Scientist: The target is a PqqD family protein from a Betaproteobacteria bacterium: MENEVARGFPEFHTAGFGGPVTIPVKRLDGLILRKVQQDLLLLDTESHQIHQLNETASFIWDNWEQVPDPVEIARLLAQKFDVEEQVVLNDVSAMVGRLRELKLLVV

The starting nanobody, numbered sequentially, is: QVQLVESGGGLVQPGGRLRLSCAASGFSSIPEFTQWYRQSPGTERELVAAIDDDGSFTDYGDSVKGRFTISRDNAKTTVYLEMNSLKPEDTATYYCSAFYEGKQYWGRGTQVTVSS

This is the structural model for those sequences.
């Protein structure tokens, strides 16, 4: 059971809808996207930067609308690659934080 | 072998113009994005301009918008940066960069110096 708090994730909760009001969403404006192999390139016309999302970050981005929950995304990734869920969760948590810092996920 | 070679830098007075060229070789397809960056000593590298593979989308840094224009030729092997109304603050090393097959490639850079 996905619990009420995903420890180590800044500014939101994922557990069973006991969470806060600040679940971030994908920013759609000002981004031009190009898929390159397993990566996603984003030209950000608001910050004037090009972001290259690796496979993990691209998976988060591609699935965030359906699964806005780092714990569940980590579970899906761990199953897909047959790796330890906690290690994946740490990586997903860091990537979500980075996406928020870049204003690609917004509240 | 993939290679990006910049040319066209130099010394110019404020208010002047320069046109930089980025010649790409060894690419079997047009890069998804090609960019110009610049860096002055003691500063972080910043995006100056970007253009996509067919020229449909461009972006410009706030400090150069309206003064600089990025473009590509019909064969899409050379990308240009037309720089007008140059200011001392535009003094920097200018680098061409492109994303190709999941990697980012860089040229060696060309110096632009705007001096009164």
């Amino acid at each position: 059971m996905e619990n009420e708090v995903a420890r180590g994730f800044p500014e939101f909760h994922t557990a069973g809808f006991g969470g806060p009001v600040t679940i971030p969403v994908k920013r759609l404006d000002g981004l031009i996207l190009r898929k390159v192999q397993q990566d996603l390139l984003l030209l950000d016309t608001e910050s004037h930067q090009i972001h290259q999302l690796n496979e993990t970050a691209s998976f988060i981005w591609d699935n965030w609308e359906q699964v806005p929950d780092p714990v569940e995304i980590a579970r899906l990734l761990a199953q897909k690659f047959d790796v330890e869920e906690q290690v994946v969760l740490n990586d997903v948590s860091a990537m979500v934080g980075r996406l928020r810092e870049l204003k690609l996920l917004v509240v | 072998q993939v290679q990006l070679v910049e040319s066209g830098g130099g010394l110019v007075q404020p208010g002047g113009r320069l046109r930089l060229s980025c010649a790409a070789s060894g690419f079997s397809s047009i890069p998804e994005f090609t960019q110009w960056y610049r860096q002055s000593p003691g500063t972080e590298r910043e995006l100056v301009a970007a253009i996509d593979d067919d020229g449909s989308f461009t972006d410009y840094g706030d400090s150069v918008k309206g003064r600089f224009t990025i473009s590509r030729d019909n064969a899409k092997t050379t990308v240009y940066l037309e720089m007008n109304s140059l200011k001392p603050e535009d003094t920097a090393t200018y680098y061409c960069s492109a994303f190709y097959e999941g990697k980012q490639y860089w040229g060696r850079g060309t110096q632009v110096t705007v001096s009164s």

Colleague: All structures and outcomes here are computed predictions, untested by experiment.

Scientist: The binder's Phe99, in CDR3, rests on the target's Leu41 and Ile50. Is binding better after Phe99Lys, or not?

Colleague: It's predicted to be far worse. No reliable pose emerges, probably because a charged, flexible lysine suits those hydrophobic residues poorly.

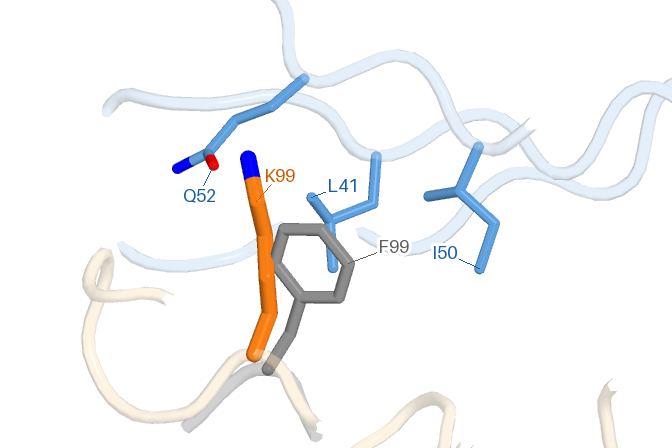
Phe99Lys laid onto the earlier pose near target Leu41, Ile50 and Gln52, with the old side chain gray, the new one orange and target residues blue. Throughout, dashed lines are the polar contacts of just the one model drawn; some don't hold up in repeat predictions, and the text doesn't count them.

Scientist: Phe57, in CDR2, touches target Ile32, while Glu101 grazes target Val36 and Gln37. Could Phe57Gln+Glu101Gln boost affinity?

Colleague: Yes, the prediction improves, making this the reference, our best design so far. Both glutamines keep those contacts. The binder's Glu32 gains target Leu41, Asp52 packs against target Arg34, and Asp53 forms a salt bridge with it. Better engagement of that arginine may help, though neither substitution can be credited alone.

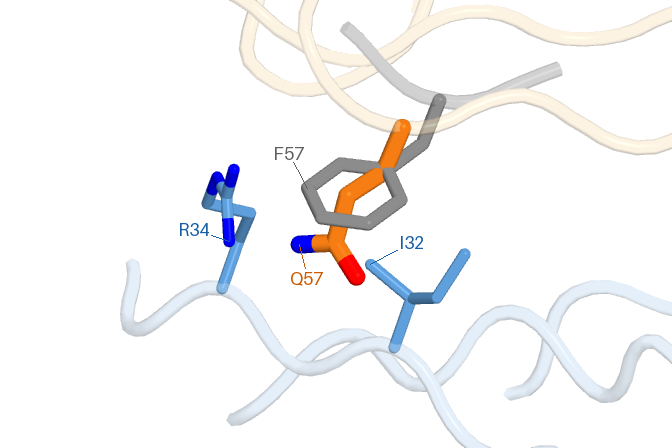
Phe57Gln beside target Ile32 and Arg34.

Scientist: Phe33, in CDR1, contacts the target's Ile32, Arg34, Leu41, Leu43 and Ile50. Should Phe33Ala go into affinity maturation?

Colleague: No, it severely undermines predicted binding, leaving no dependable pose. A methyl group presumably cannot cover the largely hydrophobic strand surface that the ring spans.

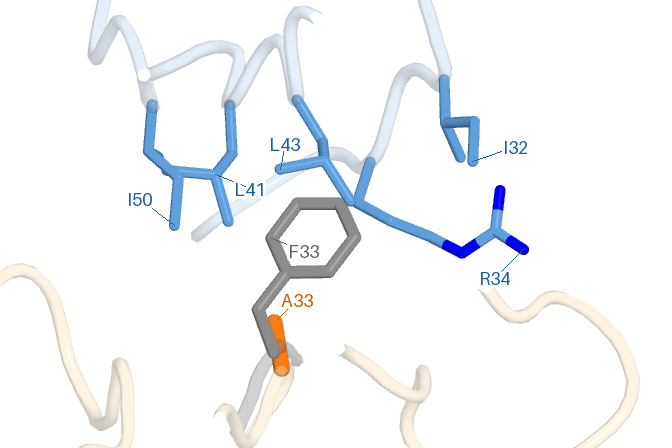
Phe33Ala with target Ile32, Arg34, Leu41, Leu43 and Ile50.

Scientist: Gly102, in CDR3, makes a backbone hydrogen bond to target Gln52. Does Gly102Tyr tend to improve or spoil binding?

Colleague: It spoils modelled binding badly. Tyrosine packs against and hydrogen-bonds to target Gln37, but the Gln52 bond disappears. That backbone contact may need glycine's small size or flexibility.

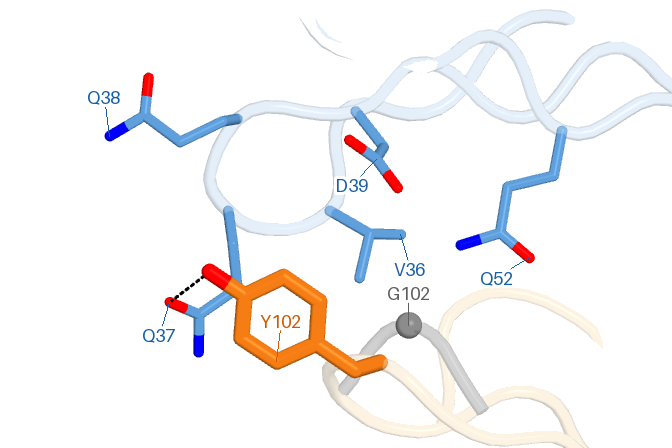
Gly102Tyr near target Gln37 and Gln52.

Scientist: Asp59, in CDR2, lies against target Leu43, Thr45 and His48, hydrogen-bonding to the histidine. Does Asp59Thr+Gly102His, which also replaces the glycine bonded to Gln52, do anything to binding?

Colleague: Yes, it greatly weakens predicted binding, and the pose becomes uncertain. Losing the carboxylate or crowding position 102 could each be responsible.

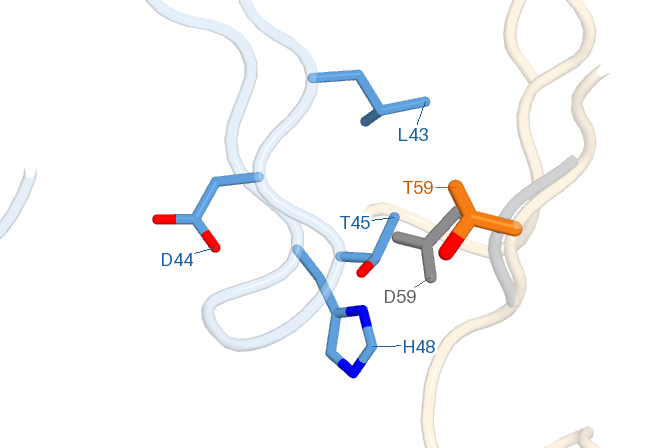
Asp59Thr laid onto the earlier pose near target Leu43, Thr45 and His48.

Scientist: Asp52, in CDR2, forms a salt bridge with target Arg34, and Phe99 covers target Leu41 and Ile50. Is affinity lower or higher after Asp52Glu+Phe99Leu?

Colleague: Much lower, by prediction, with no trustworthy pose. Charge and hydrophobicity are preserved, so the trouble may be shape: a longer acid, a missing ring, or both.

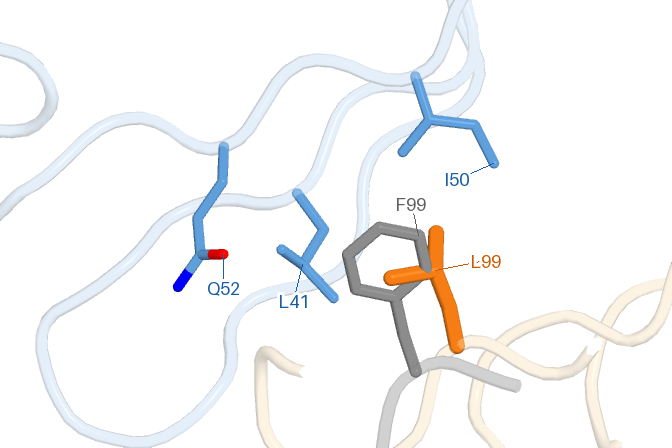
Phe99Leu near target Leu41, Ile50 and Gln52.

Scientist: Back to Gly102 and its bond to target Gln52. Is binding better after Gly102Gln?

Colleague: No, it's predicted to be worse. Glutamine only brushes Gln52, and the pose shifts. The binder's Gln35 moves from target Ile50 to Leu43, and Asp52 loses its salt bridge. Despite some new packing elsewhere, a side chain here again seems disruptive.

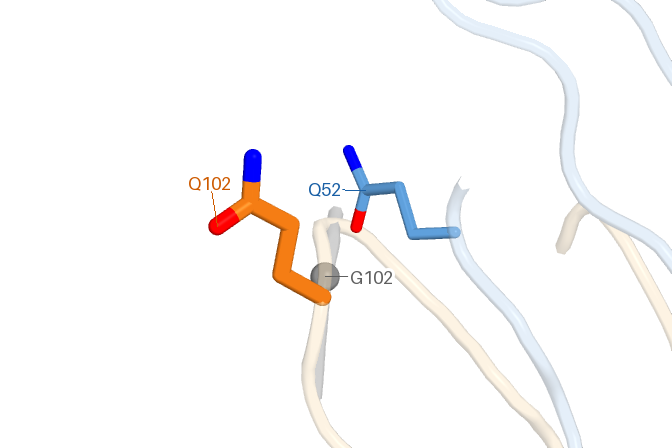
Gly102Gln near target Gln52, with the old binder laid onto the new pose.

Scientist: Glu32, in CDR1, sits against target Arg34, Val36 and Leu41. Could Glu32Pro boost affinity?

Colleague: No, expected affinity falls. Proline touches the same residues, so contacts don't explain it. Losing negative charge near Arg34 or constraining the loop might.

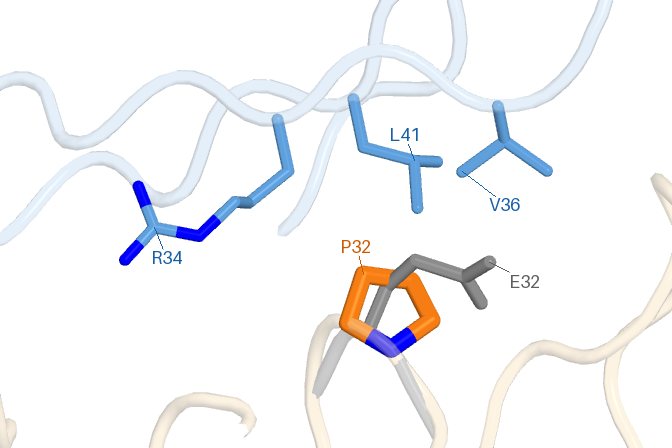
Glu32Pro with target Arg34, Val36 and Leu41.

Scientist: Phe33 spans the hydrophobic patch, and Ala50, in CDR2, touches target Leu43. Is Phe33Tyr+Ala50Pro worth carrying forward?

Colleague: No, computed binding drops sharply, and no convincing pose remains. The hydroxyl may be unwelcome among hydrophobic residues, or proline may distort the binder's strand.

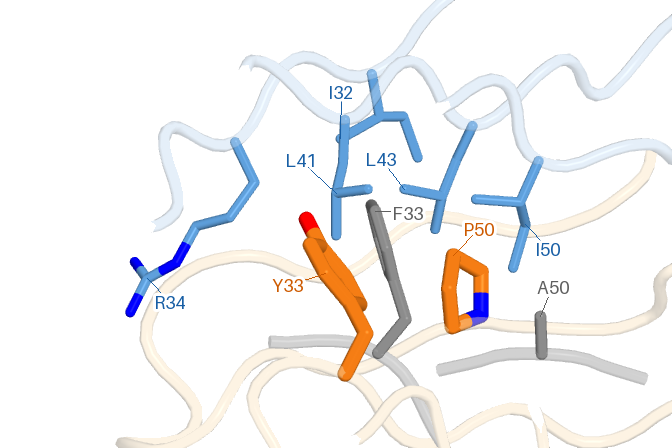
Phe33Tyr+Ala50Pro facing target Ile32, Arg34, Leu41, Leu43 and Ile50.

Scientist: Near that same ring, the binder's Gln35 touches target Ile50. Does Phe33Leu+Gln35Gly improve or spoil binding?

Colleague: It spoils it in the prediction. Leucine reaches only Leu41 and Ile50, and glycine makes no lasting contact. The binder's Glu32 also loses Leu41, and Ala50 loses Leu43. Together, the smaller residues seem to leave the patch underfilled.

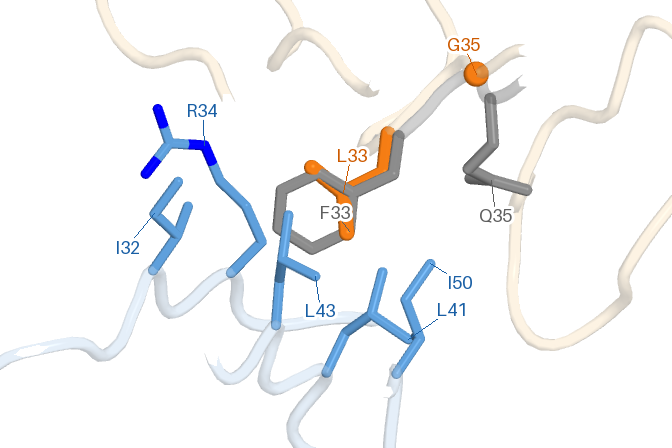
Phe33Leu+Gln35Gly facing target Ile32, Arg34, Leu41, Leu43 and Ile50.

Scientist: Phe99 rests on target Leu41 and Ile50, whereas Lys103 has no consistent contact. Does Phe99His+Lys103Arg affect binding?

Colleague: Yes, it strengthens predicted binding and becomes the reference. Histidine keeps both contacts, and arginine has no regular partner either. A flat ring may be what position 99 needs, but the contacts don't explain the gain or show which substitution supplies it.

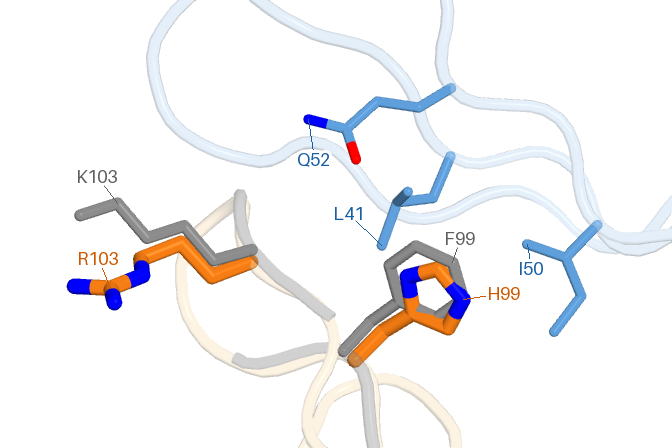
Phe99His+Lys103Arg, with target Leu41, Ile50 and Gln52.

Scientist: Asp52 and Asp53 both form salt bridges with target Arg34. Is affinity lower or higher after Asp52Leu+Asp53Asn?

Colleague: Far lower, as modelled. Leucine packs against target Ile32 and Arg34, and asparagine hydrogen-bonds to Arg34, but both salt bridges vanish. Ala50 also loses target Leu43, and Asp59 its packing on His48. Removing both charges while adding bulk is the likely cost.

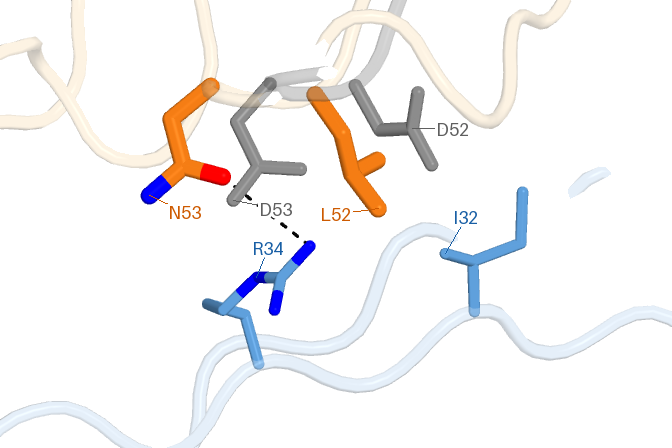
Asp52Leu+Asp53Asn beside target Ile32 and Arg34.

Scientist: Gln35 touches target Ile50, and Gln57 touches target Ile32. Is binding better after Gln35Trp+Gln57Tyr?

Colleague: It's predicted to be much worse, without a credible pose. The starting design accommodates a ring at 57, so crowding by tryptophan is my suspicion, though the pair leaves that open.

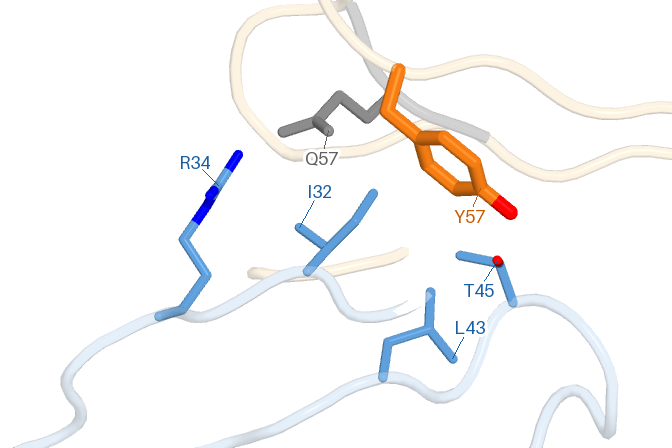
Gln57Tyr near target Ile32, Arg34, Leu43 and Thr45.

Scientist: Could Gln35Asn, shortening that side chain against target Ile50, boost affinity?

Colleague: No, predicted binding stays about level, and the reference keeps glutamine. Asparagine only skims Ile50, suggesting this contact contributes little.

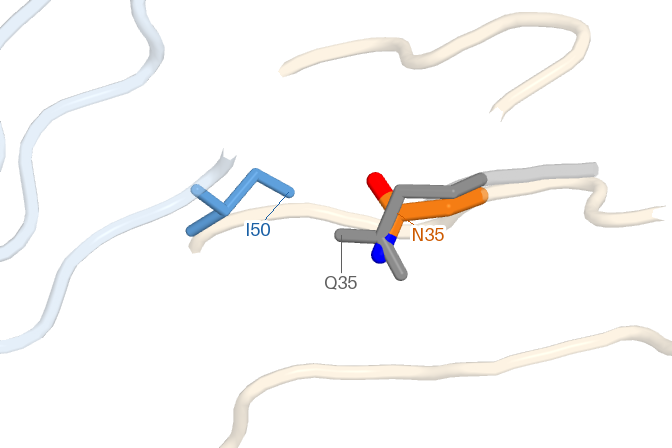
Gln35Asn beside target Ile50.

Scientist: Glu32 contacts target Arg34, Val36 and Leu41, and Asp52 pairs with Arg34. Should Glu32Thr+Asp52Leu go into maturation?

Colleague: No, it undermines computed binding. Threonine misses Val36, and leucine touches target Ile32 and Arg34 without a salt bridge. Phe33 loses Arg34, and Ala50 loses Leu43. Fewer acids near the arginine, or leucine's bulk, could be to blame.

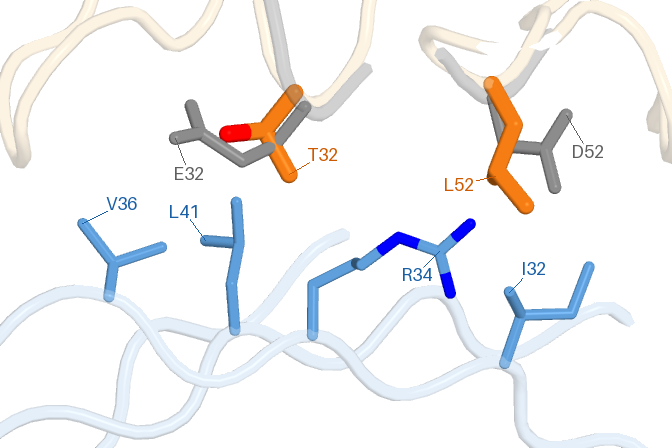
Glu32Thr+Asp52Leu with target Ile32, Arg34, Val36 and Leu41.

Scientist: Does Asp52Ala, again replacing the acid paired with target Arg34, improve or spoil binding?

Colleague: It improves predicted binding and becomes the reference. Alanine hardly touches target Ile32 and Arg34, but its neighbours step in. Asp53 adds packing against Arg34, Asp54 forms a salt bridge with it, and Gln57 hydrogen-bonds to it. A small residue apparently gives them access that leucine or glutamate may not.

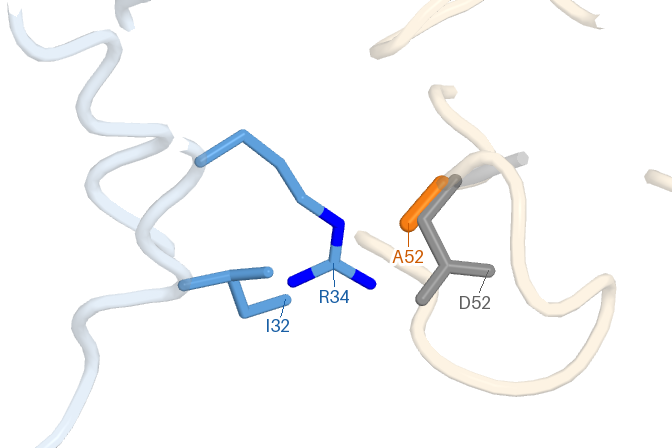
Asp52Ala beside target Ile32 and Arg34.

Scientist: Asp59 lies against target Leu43, Thr45 and His48, with a hydrogen bond to His48. Does Asp59Gly change binding?

Colleague: Yes, it weakens predicted binding greatly. Glycine merely grazes target Ile32 and Thr45, and the pose shifts. The binder's Tyr37 gains a hydrogen bond to the His48 backbone, but Glu32 loses Arg34 and Val36, and Gln35 trades Ile50 for Leu43. Asp59 probably holds the binder in register.

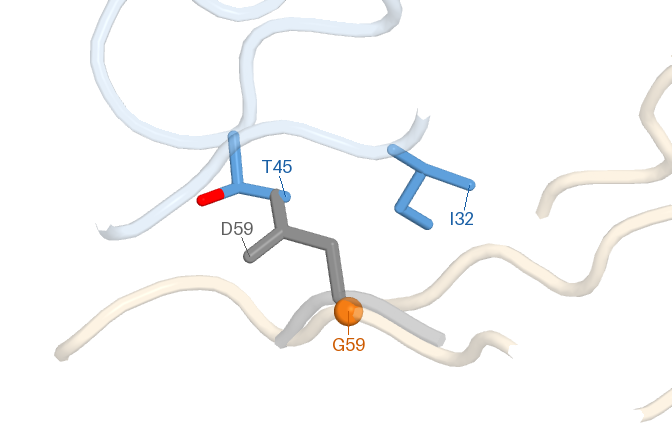
Asp59Gly near target Ile32 and Thr45, with the old binder laid onto the new pose.

Scientist: Which design comes out best overall?

Colleague: The one carrying Asp52Ala+Phe57Gln+Phe99His+Glu101Gln+Lys103Arg, predicted to bind far better than the start, with a confidently modelled interface: QVQLVESGGGLVQPGGRLRLSCAASGFSSIPEFTQWYRQSPGTERELVAAIADDGSQTDYGDSVKGRFTISRDNAKTTVYLEMNSLKPEDTATYYCSAHYQGRQYWGRGTQVTVSS

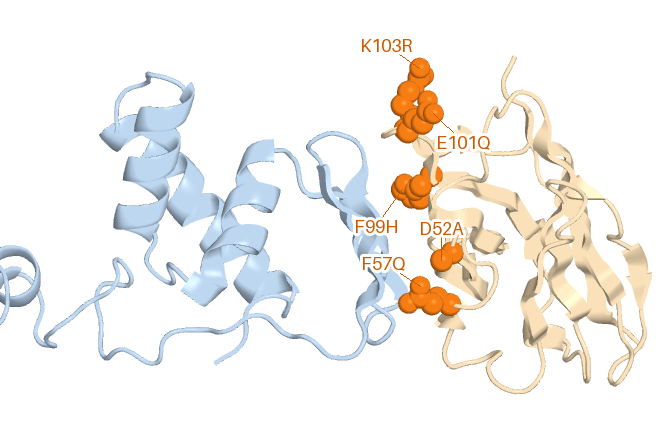
The final complex, with the target pale blue, the binder pale orange and side chains that differ from the start as orange spheres.

Scientist: So what does this target want from a binder?

Colleague: The predictions favor covering its hydrophobic strands with phenylalanine at binder position 33 and a flat ring at 99, histidine in the best design. Target Arg34 is best met by Asp53, Asp54 and Gln57, with Glu32 alongside and a small alanine at 52. Target His48 takes hydrogen bonds from Asp59, the Tyr60 backbone and Asp62, while Gly102 bonds to target Gln52 through its backbone. Position 35 accepts either glutamine or asparagine.

They argue against shrinking Phe33, putting lysine at 99 or proline at 32, replacing Asp59 or Gly102, and trading the acids around Arg34 for bulkier neutral residues.